# Reading a nanobody interface, edit by edit

The target was phosphoribosylformylglycinamidine synthase from Thermoproteaceae.

Target sequence: MKYAVYLNVTYKPSIRDPEGETISKDLLGRLGYSVEVRAGKCLVLVIDAQSPEEAASNALKIAKEARLGNPNVHVVEVLKVAPL

Starting nanobody sequence: QVQLQESGGGLVQPGGSLRLSCAASGRTSSFLQSGWFRQAPGKGREFVASISSDGGFIDYTDSVKGRFTISRDNAKNTMYLQMNNLKPEDTATYYCARSTVLSLFPDESDFDHWGQGTQVTVSS

Predicted structure:
Amino acid sequence: MKYAVYLNVTYKPSIRDPEGETISKDLLGRLGYSVEVRAGKCLVLVIDAQSPEEAASNALKIAKEARLGNPNVHVVEVLKVAPL
Amino acid sequence: QVQLQESGGGLVQPGGSLRLSCAASGRTSSFLQSGWFRQAPGKGREFVASISSDGGFIDYTDSVKGRFTISRDNAKNTMYLQMNNLKPEDTATYYCARSTVLSLFPDESDFDHWGQGTQVTVSS
């Protein structure tokens, strides 16, 4: 069965996020909002698996092998697994 | 709420082995990964190993790779850490933990349920 596994890649909270800062200051701040922003990328992996749990584990195995993200600066987490 | 209880710690000589157990009891909520962390006196708690709830994704900190093996027995609701070729620098309190977040690089802040810890001392 095919699953869409949503991997969210963001900077660790302790790491400066220039894209989020630019959005917060230069976009939202100019509109009068005081909102902190963290920017990231969502990678959707289409995986054949026998369960959502297996799909998530396999997606993380692929991400580790492909070196998706840097452990010193990124958080990479499974947000959602959806059947297709 | 889930309750986690570690066991299997003790005093061992360098080169020895220990097997830690983490038994879960009480009302269990969904969880996506379990892990072992350790804390030496005067230091922060550091990641040792993790295993996804299905057992399909396992990770280790570099200093224990090839020496430690994490595993789980879902029928017994128990997670294990087999520790071989123990070294003095492995001396610490070992904590088991569970998380509702499944991540590529498990971190202490991802885990929201913790055991009370078991002492491992490696000394001649």

All structures and binding effects described here were inferred by computation, and none was measured.

## The CDR2 aspartate and CDR3 positions 100 and 103

The first trial combined Asp54Gly in the binder's CDR2 loop with Ser103Met in its CDR3 loop (numbering is sequential along each chain). This binder was predicted to fall far short of the parent sequence, meaning the best design so far. Binder Asp54 had rested against target Glu53 and hydrogen-bonded to target Ser57, while binder Ser103 had touched target Glu77. The variant could not be placed reliably on the target, and neither edit could be blamed individually.

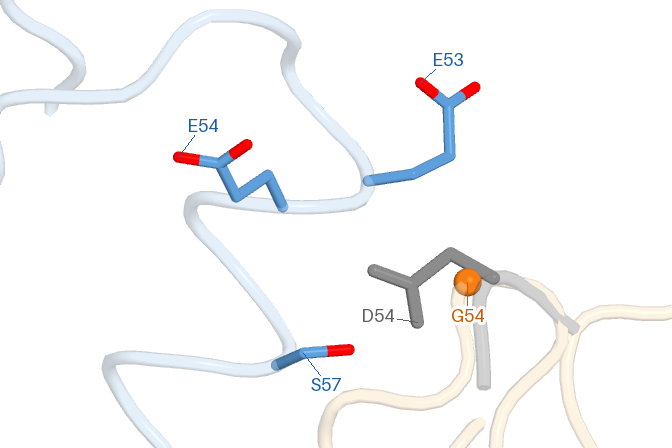
Asp54Gly near target Glu53, Glu54 and Ser57, with the variant overlaid on the parent pose, the old side chain in gray, the new residue in orange and the target in blue. Throughout, dashed lines are the polar contacts of just the one model drawn; only those that persist from model to model count as bonds in the text.

The next trial made Asp54Val alone, and the prediction was much weaker binding, again without a dependable pose. Valine is branched and nonpolar, so its side chain cannot accept a hydrogen bond from target Ser57. This suggested that the aspartate's polar contact helped seat CDR2 on the target helix, despite the acidic residues nearby.

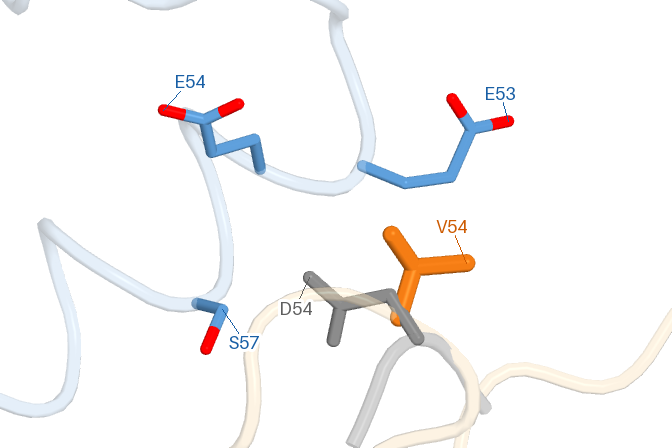
Asp54Val beside target Glu53, Glu54 and Ser57.

The Thr100Asn variant, set against the parent sequence, was modelled as a roughly equivalent binder. Neither side chain at this CDR3 position made a lasting contact with the target, which may be why the swap mattered little. Elsewhere, binder Leu102 reached target Ala56 and binder Ser103 let go of target Glu77. The edit was not kept.

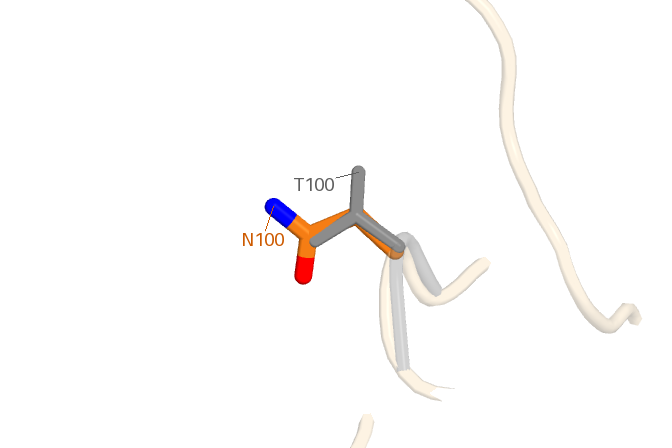
Thr100Asn, with no target residue near enough to be drawn.

## The helix face and the neighbouring target loop

The binder with Phe57Trp in CDR2 and Phe105Tyr in CDR3 was predicted to underperform the parent sequence. Binder Phe57 had lain along the target helix against Ser57, Leu60, Lys61 and Lys64. Lysines can suit an aromatic neighbour because their charges sit at the ends of long hydrocarbon stems. Tryptophan kept these partners except target Ser57. Binder Phe105 had covered the target loop at Gly69, Asn70 and Pro71, but tyrosine reached only Pro71.

Among other shifts, the salt bridge from binder Asp59 to target Lys64 disappeared, and binder Asp110 came close to the similarly charged target Glu77. The larger side chains may have unsettled the fit, though their separate effects were unknown.

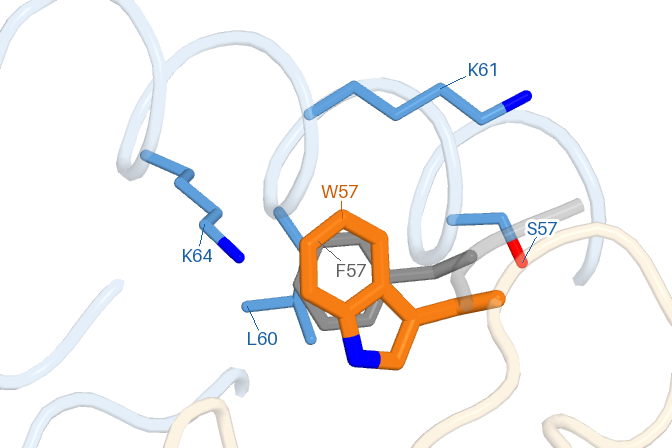
Phe57Trp with target Ser57, Leu60, Lys61 and Lys64.

For Phe57Ser on its own, the computed result was far weaker binding. No trustworthy pose emerged, so only the old contacts could guide an explanation. A small, polar serine probably could not replace the broad surface that the ring had laid over target Leu60 and the lysine stems.

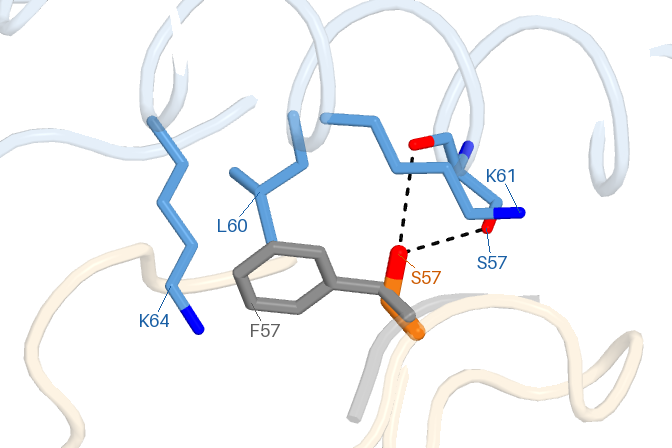
Binder Phe57Ser with target Ser57, Leu60, Lys61 and Lys64.

The variant carrying Ile58Glu and Phe105Thr was a weaker predicted binder than the parent sequence. Binder position 58, in CDR2, had no persistent target partner before or after. Thr105 retained target Pro71 but lost Gly69 and Asn70, as might be expected of a shorter side chain. CDR2 also rearranged, gaining some contacts while losing the hydrogen bond from binder Ser52 to target Ser57 and the salt bridge to target Lys64. Either edit could have contributed.

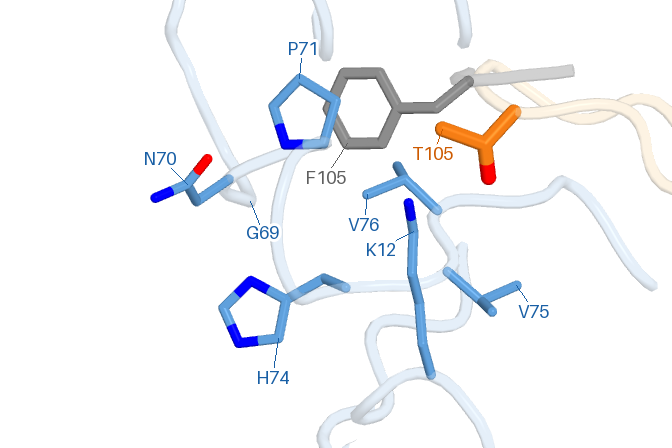
Phe105Thr among target residues including Gly69, Asn70 and Pro71.

## Charged partners and the target strand

The binder with Asp59Asn and Ser103Met fell far below the parent sequence in predicted binding, and its position on the target was uncertain. Asparagine resembles aspartate in shape but lacks the charge needed for the salt bridge with target Lys64. Methionine put a nonpolar chain where serine had met the acidic target Glu77. Both were plausible costs, but Ser103Met was never tried alone, and neither was Asp59Asn.

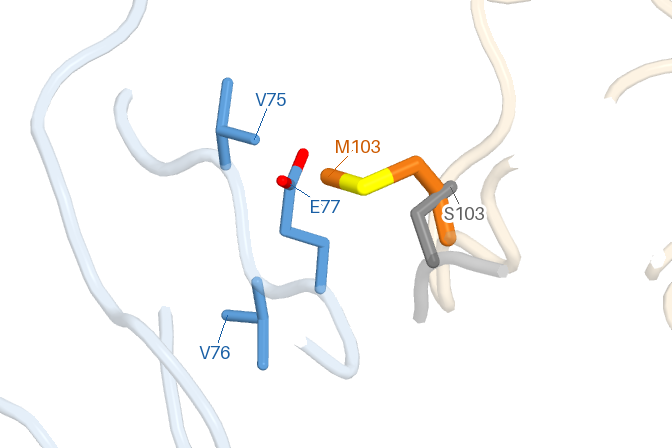
Ser103Met near target Val75, Val76 and Glu77, with the variant overlaid on the parent pose.

With Ser103Arg, the prediction was better binding, and this variant replaced the starting design as the parent sequence. Serine had simply touched Glu77 on the target strand. Arginine kept that contact, formed a salt bridge with the same glutamate, and also lay against target Val75. Its two parts appeared to suit the two neighbours, with a positive tip for the carboxylate and a hydrocarbon stem for the valine. Because the edit came alone, the gain could be assigned to it.

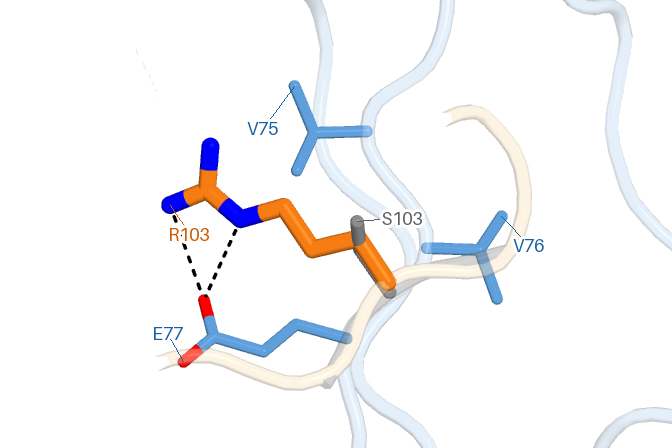
Ser103Arg beside target Val75, Val76 and Glu77.

The Leu102Phe variant, compared with this new parent sequence, was computed to be a weaker binder. Leu102 in CDR3 had nestled against target Leu60 and Val78, between helix and strand, with a backbone-to-backbone hydrogen bond to Val78. Phenylalanine preserved all of this and added target Ala56 and Ser57, but binder Leu104 lost touch with target Leu60. The ring may have crowded a space that the two leucines shared well. Touching more residues does not necessarily mean fitting better.

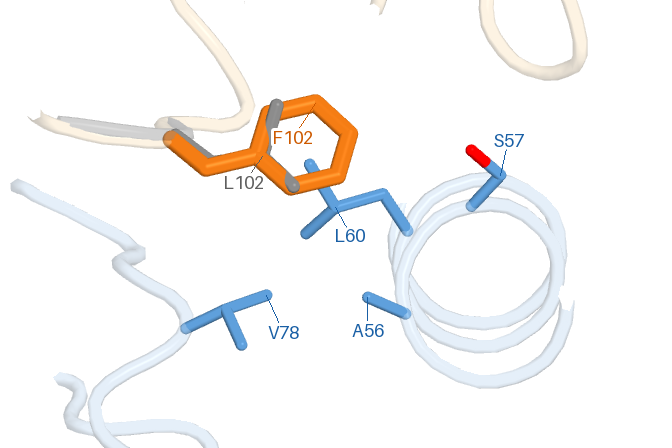
Leu102Phe with target Ala56, Ser57, Leu60 and Val78.

## CDR2 along the helix and the later part of CDR3

The binder with Phe57Tyr and Asp110Thr was predicted to outbind the parent sequence, and both edits were carried forward alongside Arg103. Binder Tyr57 met the same target residues as phenylalanine had: Ser57, Leu60, Lys61 and Lys64. Position 110 in CDR3 had no stable target contact in either form, so the contacts did not explain the gain. A hydroxyl might suit the partly polar helix face, or removing a negative charge might ease repulsion from target Glu77, but the trial did not separate these possibilities.

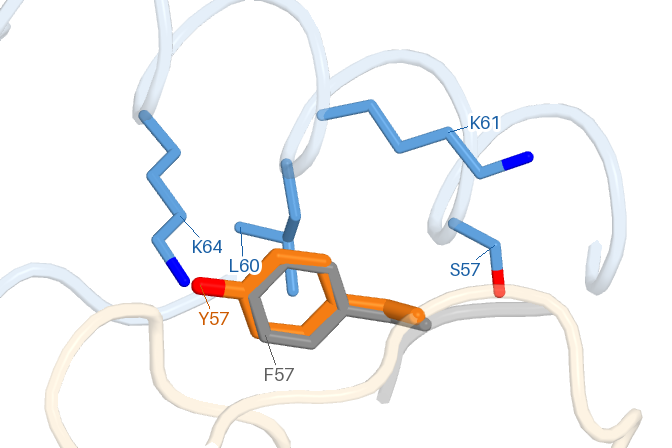
Phe57Tyr against target Ser57, Leu60, Lys61 and Lys64.

Asp59Lys and Asp107Asn came next, and modelled binding was much worse. Binder Lys59 no longer engaged the target, so the salt bridge to target Lys64 was gone. Binder Tyr57 also came away from target Ser57, Lys61 and Lys64. In CDR3, Asp107 had only grazed target Lys12, and asparagine held no regular contact there. Reversing the charge at position 59 may have pushed part of CDR2 off the helix lysines, outweighing new contacts elsewhere, although a contribution from Asp107Asn could not be excluded.

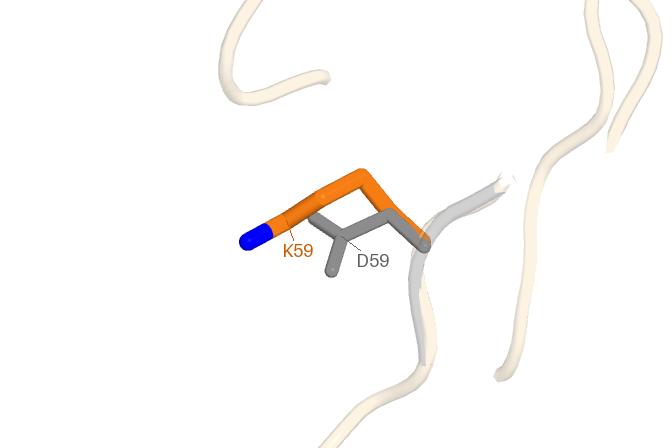
Asp59Lys, with the parent binder overlaid on the new pose and no target residue close enough to draw.

The binder with Asp54Thr and Phe105Arg trailed the parent sequence by a wide margin in predicted binding, and it had no reliable pose. Threonine replaced the carboxylate at the contact with target Glu53 and Ser57. Arginine put a flexible, charged chain where a flat ring had covered target Gly69, Asn70 and Pro71. Either change could have loosened its own part of the interface.

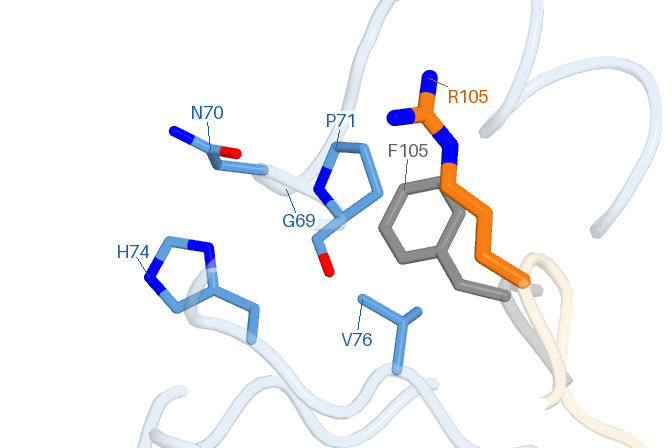
Phe105Arg near target Gly69, Asn70, Pro71, His74 and Val76, with the variant overlaid on the parent pose.

## Position 103 opposite the strand glutamate

Arg103Ser restored the original residue, and the prediction was weaker binding than the parent sequence. Serine hydrogen-bonded to the backbone of target Val76, but the salt bridge to Glu77 and the packing against Val75 and Glu77 were lost. Binder Tyr57 also lost target Lys64. The reversal supported the view that arginine remained useful with Tyr57 and Thr110 present.

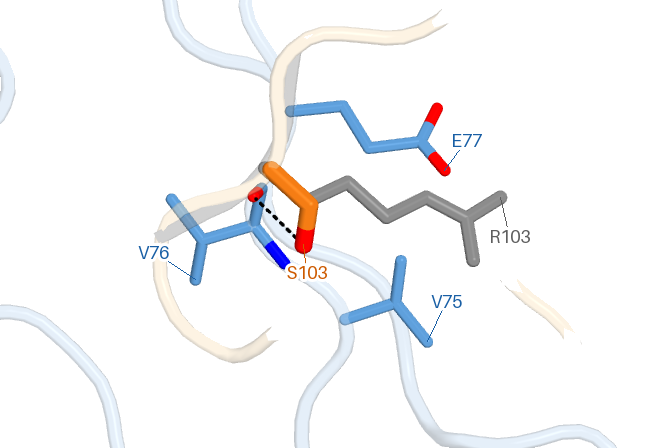
Arg103Ser beside target Val75, Val76 and Glu77.

The Arg103Ile variant, set against the same parent sequence, was a far weaker binder in the model. Isoleucine still touched target Glu77, but it could not pair with the charge and did not reach target Val75. Binder Tyr57 again lost target Lys64. Isoleucine may have cost more than serine because it placed nonpolar bulk beside a carboxylate and offered no side-chain hydrogen bond in return.

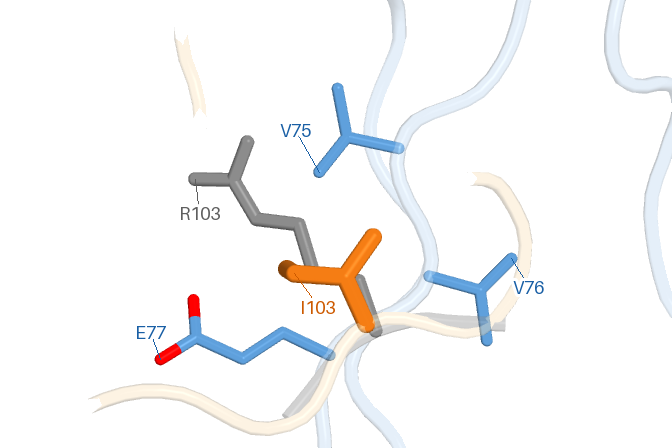
Arg103Ile beside target Val75, Val76 and Glu77.

## The nonpolar surface between helix and strand

The binder with Tyr57Arg and Leu104Phe was expected to bind far less well than the parent sequence, and no convincing pose was found. Binder Leu104 had fitted against target Leu60, Ala63, Lys64 and Val76, with its backbone hydrogen-bonded to that of Val76. A rigid ring might not fit there without straining the backbone pairing. Meanwhile, binder Arg57 would have brought positive charge toward target Lys61 and Lys64. Crowding, repulsion or both could have accounted for the result.

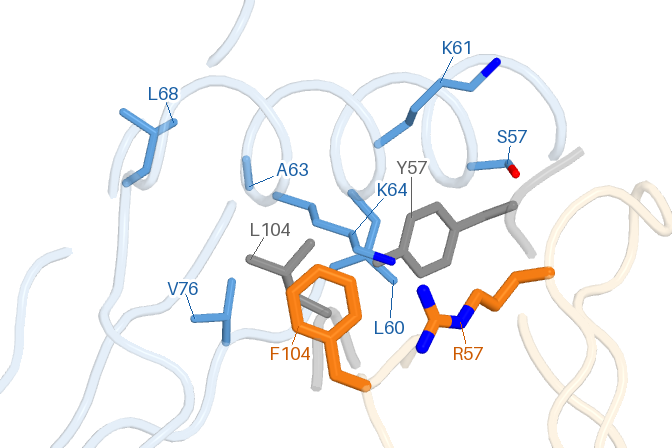
Leu104Phe and Tyr57Arg with target Ser57, Leu60, Lys61, Ala63, Lys64, Leu68 and Val76.

For Leu102His together with Phe105Leu, computed binding was much worse. Binder His102 kept target Leu60, Val78 and the backbone hydrogen bond, and added Ala56, but this set a polar ring among nonpolar neighbours. Binder Leu105 held only Pro71 of the target loop, and binder Tyr57 lost target Lys64. Hydrophobicity alone seemed insufficient to cover that loop, though the penalty could not be divided between the edits.

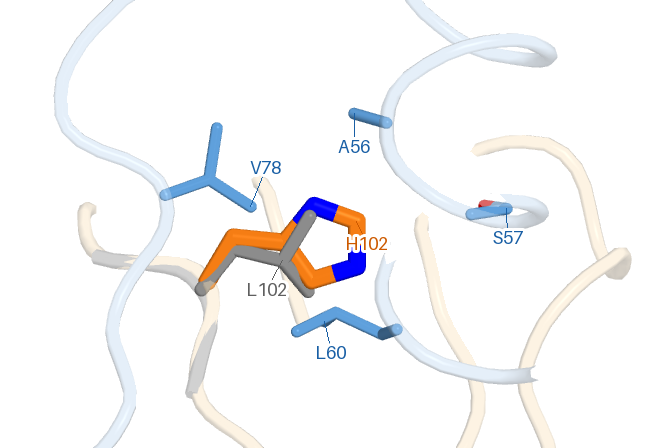
Leu102His with target Ala56, Ser57, Leu60 and Val78.

The variant with Leu102Tyr and Phe105His was a weaker predicted binder than the parent sequence. Like the other rings tried at binder position 102, tyrosine retained the leucine's contacts and added target Ala56. Binder His105 kept target Pro71 while losing Gly69 and Asn70. Extra bulk at one position and reduced loop coverage at the other were both reasonable explanations.

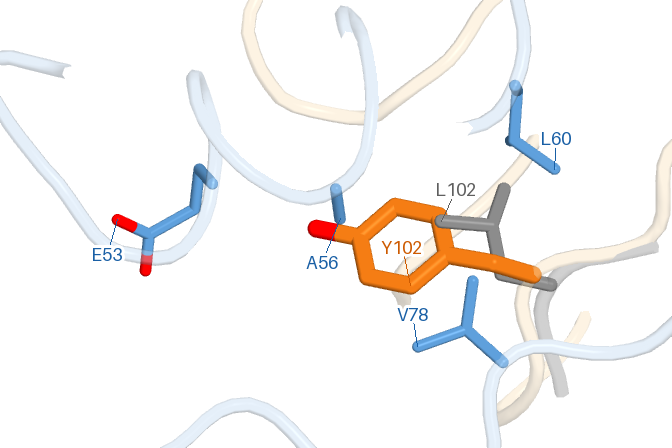
Leu102Tyr with target Glu53, Ala56, Leu60 and Val78.

## The whole interface

The best design overall carried Phe57Tyr, Ser103Arg and Asp110Thr. It was predicted to bind far better than the starting nanobody, and its interface was modelled with confidence.

Final sequence: QVQLQESGGGLVQPGGSLRLSCAASGRTSSFLQSGWFRQAPGKGREFVASISSDGGYIDYTDSVKGRFTISRDNAKNTMYLQMNNLKPEDTATYYCARSTVLRLFPDESTFDHWGQGTQVTVSS

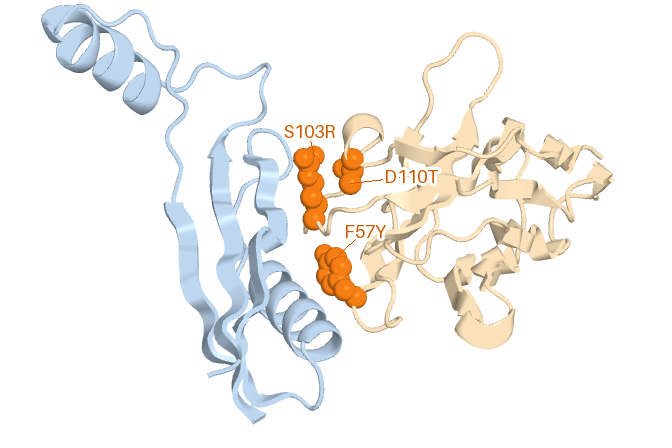
The final complex, with the target in pale blue, the binder in pale orange and the side chains that differ from the start as orange spheres.

Along the target helix, the predictions favored an aromatic ring flanked by polar contacts in CDR2. Binder position 57 suited phenylalanine or tyrosine, with tyrosine's advantage seen only alongside Thr110. Binder Ser52 and Asp54 hydrogen-bonded to target Ser57, the backbone of binder Gly56 bonded to target Lys61, and binder Asp59 paired with target Lys64.

In CDR3, the predictions favored leucines at 102 and 104, whose side chains met around target Leu60 while their backbones paired with the strand. They also favored arginine at 103, which joined binder Val101 against target Glu77, and phenylalanine at 105 across the target loop.

The clearest things to avoid, judging from single edits, were valine in place of Asp54, a small polar residue at 57, a bulky ring at 102 and loss of the arginine at 103. Paired edits argued more tentatively against removing the negative charge at 59, bringing positive charge toward the helix lysines, enlarging Leu104 or replacing Phe105.